# Recognition of a helical face on a resolvase domain

How does a small protein recognize a surface that is oily in the middle and charged at the rim? The target here is a resolvase domain-containing protein from Enterobacteriaceae. Its mostly helical site runs from L114 through I118, V122, M125, L126, I129 and L130 to M133, bordered by polar residues such as D71, D99, Q136 and D137. A partner must cover the hydrocarbon without stranding those polar groups away from water.

Target sequence: MNVRIYCRASTEGQHADRALTSLREFSKLKGWQIAGEYIENASGAKLERIELMRLLSEAQPGDLLLVEAIDRLSRLEHSAWVELKDTLNRKGLIIVSMDLPTSWQMVEMAGNDLTSGILRAVNAMLIDILATMARQDYETRRKRPTARHRAG

Starting binder sequence: MSEEKRRRIERMGEKIPREFKRETKKILRKYQRELRRNGGDGDYEVYERSKRELQRRAEKAVEELLRVVRQ

This is the structural model for those sequences.
């Protein structure tokens, strides 16, 4: 199994080191080979996609995209999220999140083509719903505390 | 693997994703109602609770498949 680690840098290098260290240790525990590490710049939401796009371009069919939590992907615009899902499907990439045990359990338990297809379908729906929830949570918090939204 | 077992797994290939989708849509709608009610205040706990519910349903789906595969 080849894994590509995606994480966001914090404002402090120590936080980025902890995230990357945890993802590396998790990969070693699972016996997965690290094919790439992609650390997104924490500044500005507009720029955080550069490393993700590089990951998608370099990824090979069957590679795992490993993140700490789905909310590391939650700030993508809807169209960008759709594009990510389309690329994952075309290349057969599988998202694994450390905070979703079934995401890696499904990868480890796929023993044949029939069972792997069922497990991939369930995992894809789980990931899609969680990303939707995380995006809605973010949008709700952003709207709550501003006088600028009272233009009406 | 017997032909009967293979056919049962194939039927599960339609059933499990369909039931998972139905149940997780209920969880999503409950989350969205709670999000609107709370107005964003304390919503991370609501998000985390809903995530645990989704995880539990995914675990059930895996267990159903494993019971057939292991027989």

The binder is a 71-residue minibinder that lays two helices against this site. All structures and binding outcomes here are computed predictions, not measurements. Each candidate is made from, and compared with, the best design so far, called the baseline. Mutations always refer to the binder.

## L54Y

Binder L54, in the second helix, rests against target I129, L130 and M133. Replacing it with tyrosine is predicted to be strongly deleterious. The ring reaches target T132 and hydrogen-bonds to Q136, but leaves L130. The binder shifts, and its F20 loses target V122. Tyrosine probably needs more room than this central position offers.

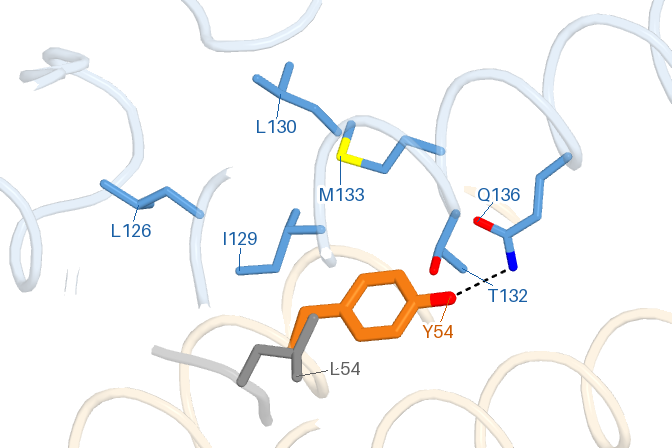
L54Y among target I129, L130, M133 and Q136, with the old side chain gray, the new one orange and target residues blue. Here and below, any dashes link polar atoms that lie close in one sampled model; only those that persist from model to model count as bonds in the text.

## I9T+F20W

In the first helix, I9 touches target L114, while F20 lies across target V122, M125 and L126. The prediction for this pair is strongly deleterious. Tryptophan keeps the same partners, but threonine makes no lasting contact, and binder I16 and A61 lose their hold. Either a lost hydrophobic contact or an oversized ring could be responsible.

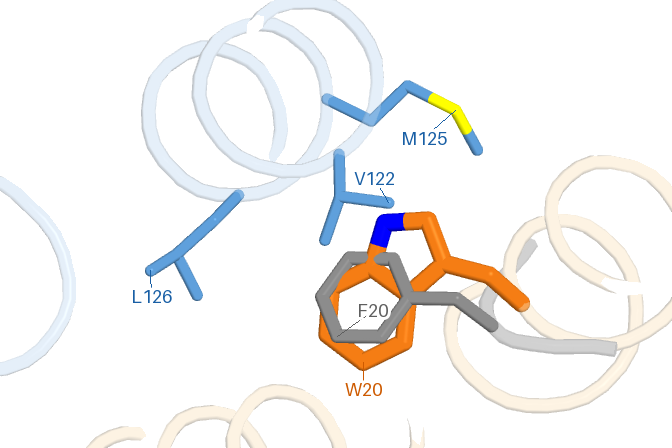
F20W beside target V122, M125 and L126.

## E10Y+V69F

Binder E10 and V69 only graze the target, at L114 and T115 respectively. Making both aromatic is predicted to be strongly deleterious. F69 settles against T115, Y10 finds no stable partner, and binder A61 loses target V122. These modest changes do not explain so large a penalty.

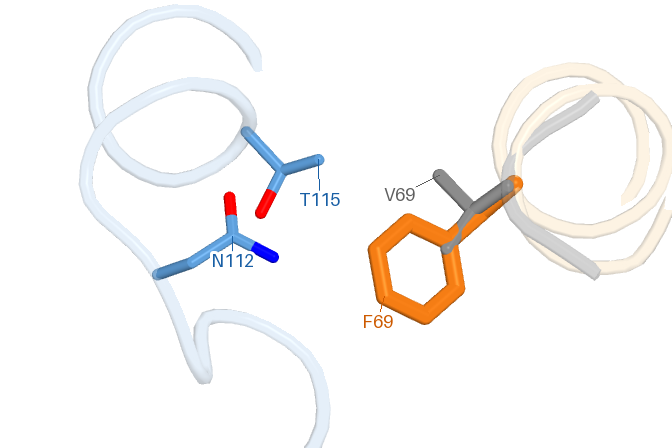
V69F near target N112 and T115.

## Q55N+A61G

Binder Q55 lies against target loop residues L100 and P101, and A61 meets target V122. Shortening both gives a candidate predicted to be strongly deleterious. N55 forms hydrogen bonds with target T102, but G61 loses contact, the binder moves, and its Y31 gives up a hydrogen bond to the backbone of target M133. The new bonds may come at the expense of overall fit, and glycine may also weaken the helix.

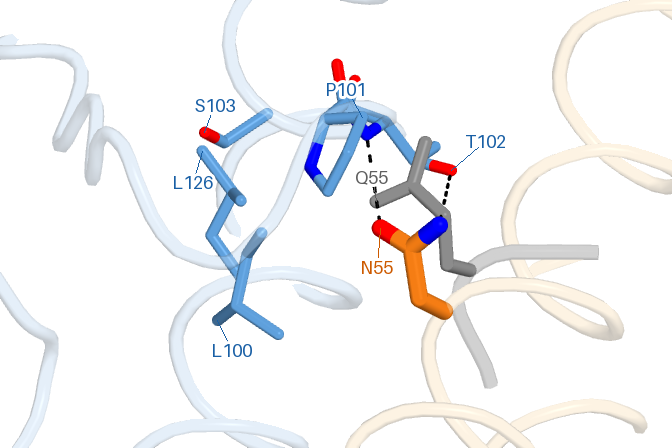
Q55N beside target L100, P101 and T102.

## L66A

Near the end of the second helix, L66 contacts target M109. Trimming it to alanine is predicted to be neutral. A66 still reaches M109, and binder L65 now touches it too, which may compensate for the missing atoms. The baseline keeps leucine.

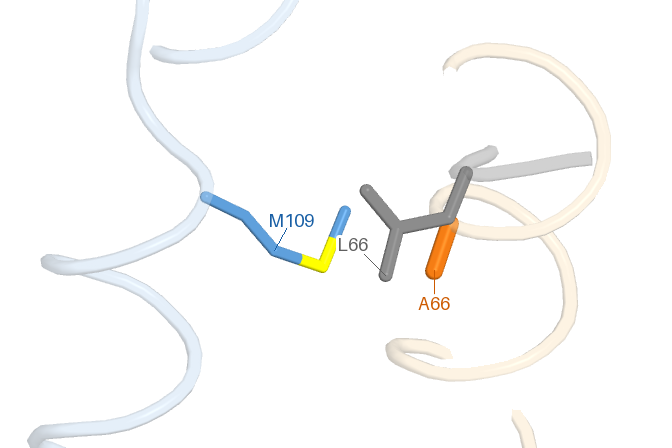
L66A next to target M109.

## T24S

Binder T24 sits against target I129. Serine in its place is neutral in the prediction, and is not adopted. The smaller side chain only brushes I129, suggesting that threonine's methyl group contributes little.

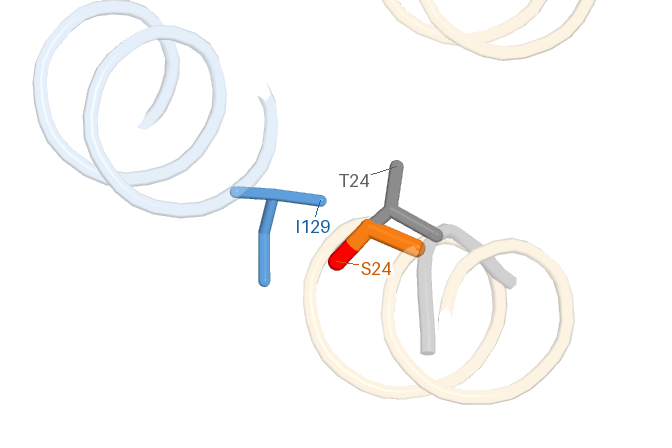
T24S next to target I129.

## Y44F

Binder Y44 has only glancing contact with target D71 and R141. Removing its hydroxyl is predicted to make no appreciable difference. F44 still skims R141, while binder G39 and D41 gain a backbone hydrogen bond and a salt bridge, respectively, with target R144. Such bonds at the rim probably earn little because water competes for them. The starting design remains the baseline.

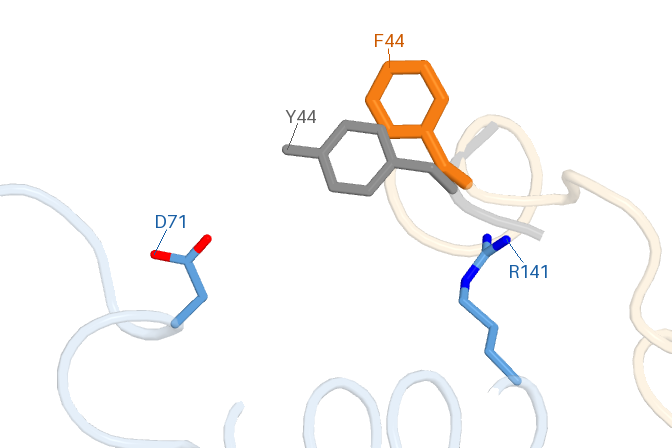
Y44F near target D71 and R141.

## F20A+Q32E

Binder F20 covers target V122, M125 and L126, and Q32 hydrogen-bonds to target Q136. Together the two mutations are predicted to be strongly deleterious. No reliable binding arrangement emerges, so new contacts cannot be read. Alanine would uncover a hydrophobic patch and glutamate would bring negative charge toward target D137, but their effects cannot be separated.

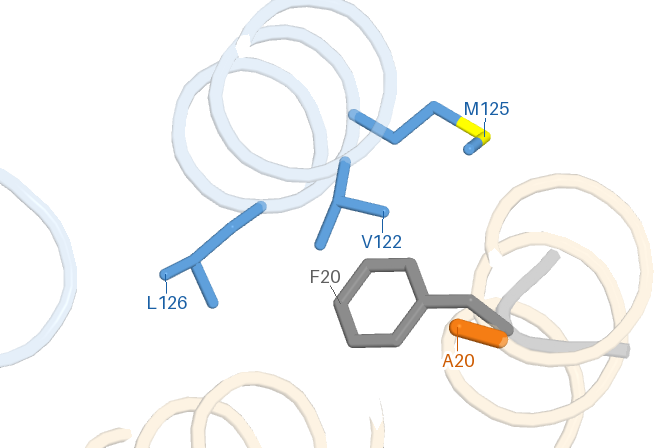
F20A overlaid on the earlier design's pose, with target V122, M125 and L126.

## L54A

This candidate cuts back the leucine that meets target I129, L130 and M133. The mutation is predicted to be beneficial. A54 makes only light contact with target L126 and L130, and binder L28 moves from target M133 to T132. Given the result with tyrosine, a plausible reading is that space is tight and a small residue lets the surrounding helices seat better. L54A enters the baseline.

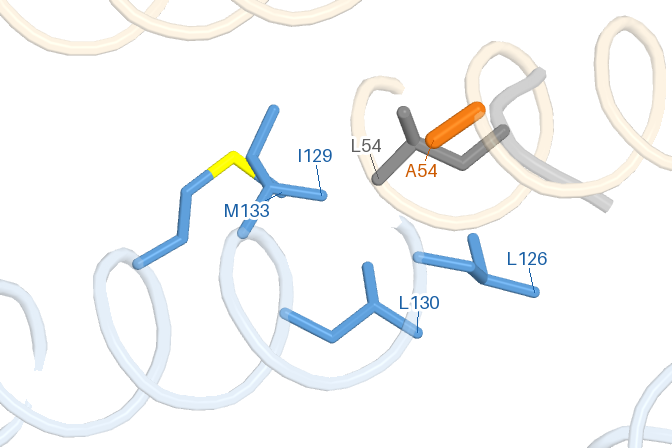
L54A among target L126, I129, L130 and M133.

## G42Y

Binder G42, near the start of the second helix, has no persistent contact with the target. Tyrosine here is predicted to be deleterious. Its ring meets target D137, but binder Y31 loses a hydrogen bond to that residue's backbone, and binder L35 loses target Q136. The added bulk seems to disrupt more useful interactions than it supplies.

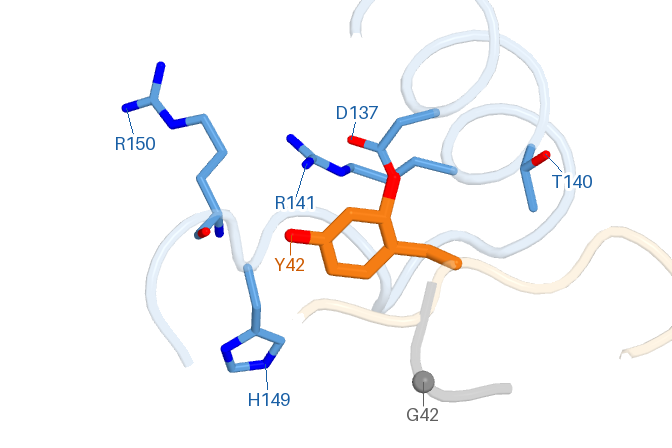
G42Y near target D137, T140 and R141, with the old binder overlaid on the new pose.

## L28Q+K51I

In the baseline, L28 touches target I129 and T132. Binder K51 forms a salt bridge with target D99 and lays its hydrocarbon stem along L100 and L130. The predicted effect of changing both is strongly deleterious, and the binder cannot be placed with confidence. The pair puts a polar amide against hydrocarbon and removes a charge partner, either of which could be costly.

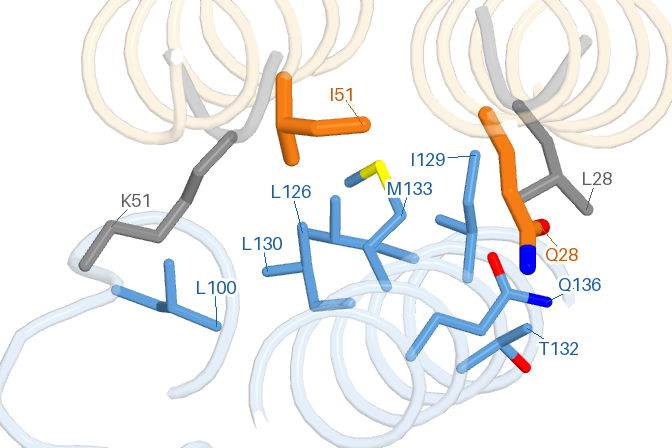
L28Q+K51I overlaid on the earlier design's pose, with target L100, I129, L130 and T132.

## L35R

Binder L35 lies against target Q136, toward the end of the first helix. Arginine is predicted to be strongly deleterious, leaving the complex without a well-defined arrangement. Although acidic target residues lie nearby, a long, charged side chain may be unable to reach them while fitting where leucine does.

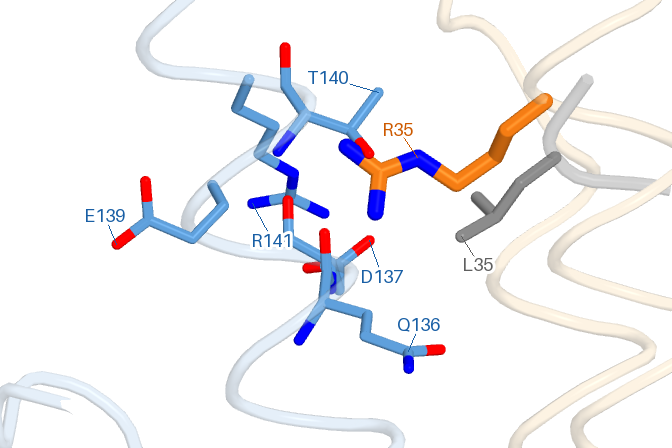
L35R overlaid on the earlier design's pose, near target Q136, D137 and E139.

## F20Y+K51R

These mutations alter the ring over target V122, M125 and L126 and the lysine paired with target D99. Both are chemically conservative, yet the combination is predicted to be strongly deleterious, with no dependable model of the complex. Tyrosine might bury an unpaired hydroxyl, or arginine's broad tip might fit poorly beside target L100 and L130. Neither is tested alone.

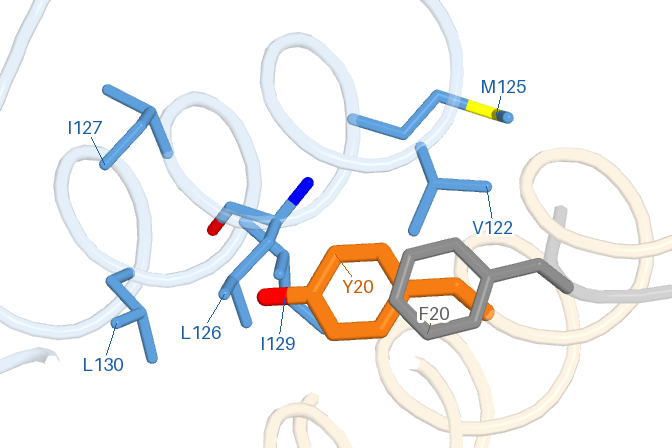
F20Y overlaid on the earlier design's pose, with target V122, M125 and L126.

## T24M+Y31F

Binder T24 contacts target I129. Binder Y31 rests on target M133 and hydrogen-bonds to the backbone of M133 and D137. This pair is predicted to be beneficial. M24 stays on I129, while F31 gives up the hydrogen bonds and lies along M133, Q136 and D137. Binder L35 and Y47 also gain contact with D137, and Q55 bonds to the backbone of target D99, although a few contacts elsewhere lapse.

Methionine may cover I129 better, and the ring may settle more closely without its hydroxyl, but the credit belongs to the pair. Both join L54A in the baseline.

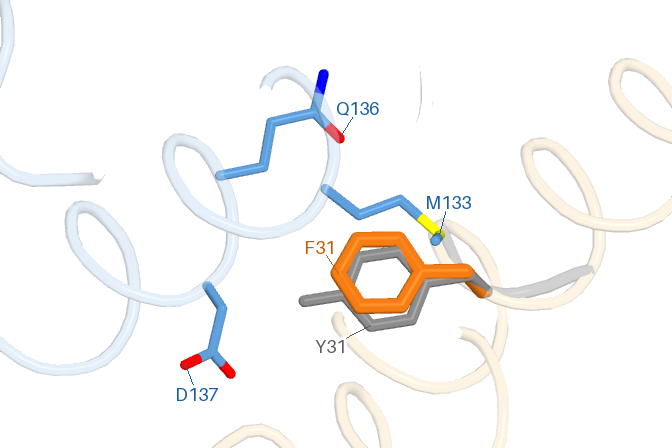
Y31F against target M133, Q136 and D137.

## G40Y+Y47V

G40, in the binder's connecting loop, skims target R144, whereas binder Y47 spans target D71, M133, A134 and D137. A strongly deleterious effect is predicted for the two mutations. The binder adopts a different orientation, with Y40 against target E139, T140 and K143, and V47 touching only Q136. Losing a broad aromatic support could explain this, as could adding bulk to the loop.

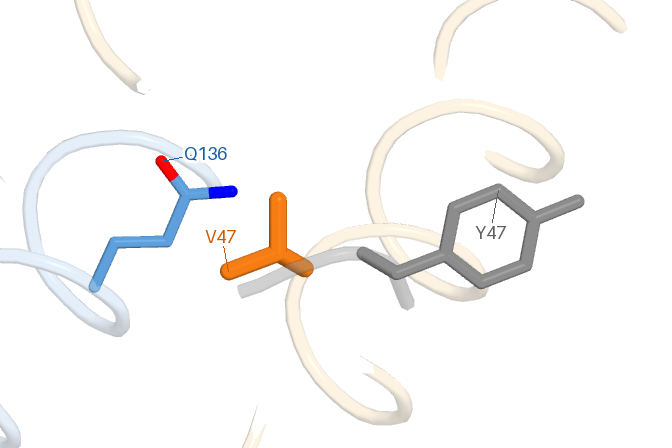
Y47V near target Q136, with the old binder overlaid on the new pose.

## A54V

Binder A54 sits lightly by target L126 and L130. Enlarging it to valine is predicted to be deleterious. V54 makes fuller contact with target I129 and L130, while binder V62 trades target L119 for M106. Alanine thus outperforms valine, leucine and tyrosine in the predictions, consistent with a cramped position. Valine's weaker preference for helices may add to its cost.

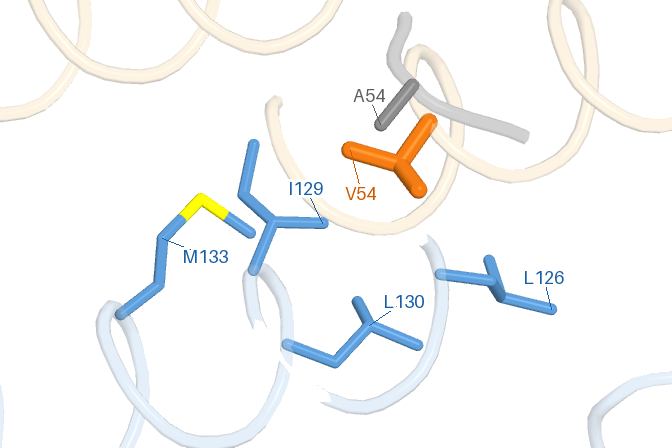
A54V among target L126, I129, L130 and M133.

## F31W+G42Y

Binder F31 lines target M133, Q136 and D137, while G42 has no regular partner. Enlarging both is predicted to be strongly deleterious. Y42 hydrogen-bonds to D137, but W31 loses Q136, binder L35 and Y47 lose D137, and the bond from binder Q55 to target D99 disappears. Crowding around D137 is a likely cause.

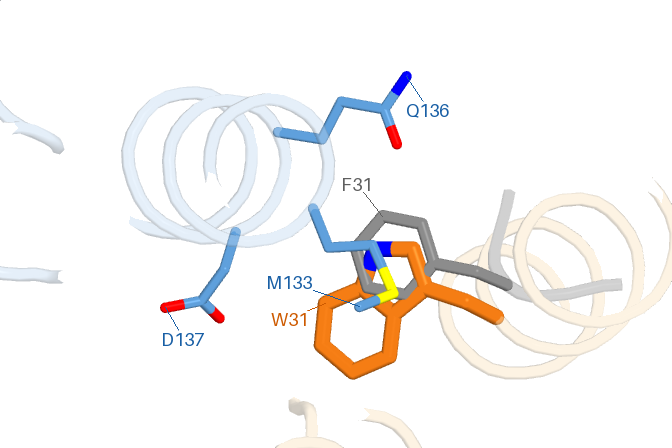
F31W, from the double mutant, beside target M133, Q136 and D137.

## F31W

Here only the phenylalanine on target M133, Q136 and D137 changes. The prediction is again strongly deleterious. W31 keeps M133 and D137, but binder L35 loses both Q136 and D137, and binder Y47 loses D137. Tryptophan is therefore enough to cause a large penalty without G42Y, probably because its double ring displaces its neighbors.

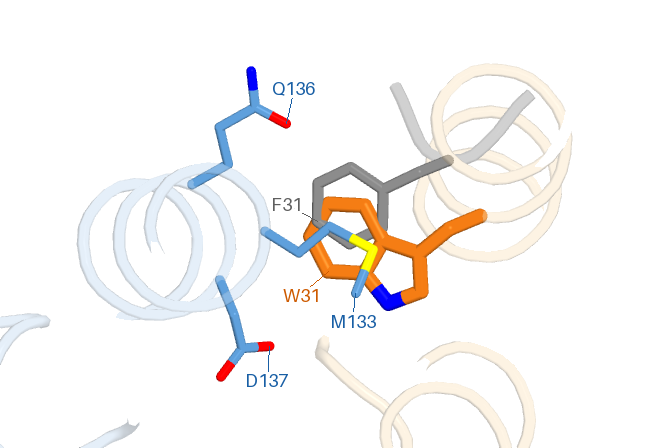
F31W alone beside target M133, Q136 and D137.

## I9E

Binder I9 meets target L114 and T115 at one end of the hydrophobic strip. Glutamate in this position is predicted to be strongly deleterious. E9 only grazes L114, and binder P17 loses target A121. A carboxylate is a poor partner for leucine, so this end of the helix probably loosens. The lost contact in I9T+F20W fits the same reading.

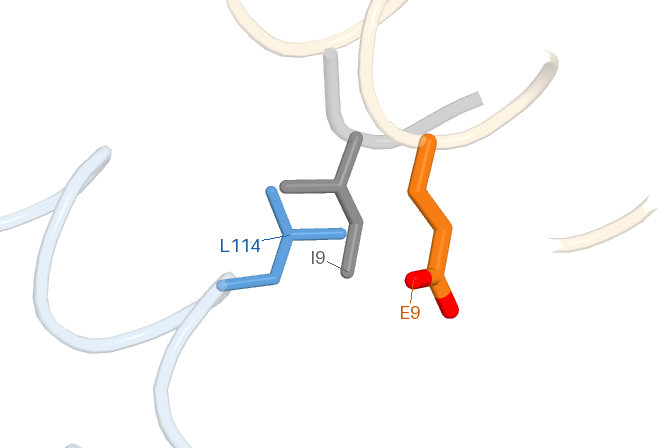
I9E near target L114, with the old binder overlaid on the new pose.

## T24M+Y31F+L54A

The best design overall carries these three mutations. It is predicted to bind better than the starting design, and its interface is modelled with confidence.

Final binder sequence: MSEEKRRRIERMGEKIPREFKREMKKILRKFQRELRRNGGDGDYEVYERSKREAQRRAEKAVEELLRVVRQ

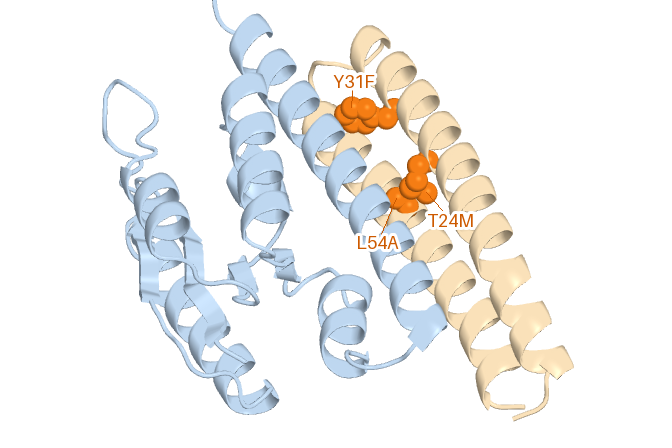
The final complex, with the target pale blue, the binder pale orange and side chains that differ from the start as orange spheres.

## What this target wants from a binder

The predictions favor a continuous hydrophobic face with carefully sized side chains. On the binder's first helix, I9 covers target L114 and T115, F20 covers V122, M125 and L126, and M24 and L28 share I129. Position 31 suits a single aromatic ring against target M133, Q136 and D137, with leucine beside it at 35.

On the second helix, the favored design has alanine at 54, a broad aromatic at 47, and lysine at 51 to pair with target D99, while V62 and L65 cover target L119. The case for F20, L28, Y47 and K51 is less direct, since each changes only alongside another mutation. Binder positions 44 and 66 tolerate the smaller side chains tried.

The predictions disfavor charge at binder positions 9 and 35, tryptophan at 31, tyrosine at 42, and larger residues at 54. Extra hydrogen bonds at the rim bring no reliable predicted gain, and the candidates that fare best let the hydrophobic surfaces meet without apparent crowding.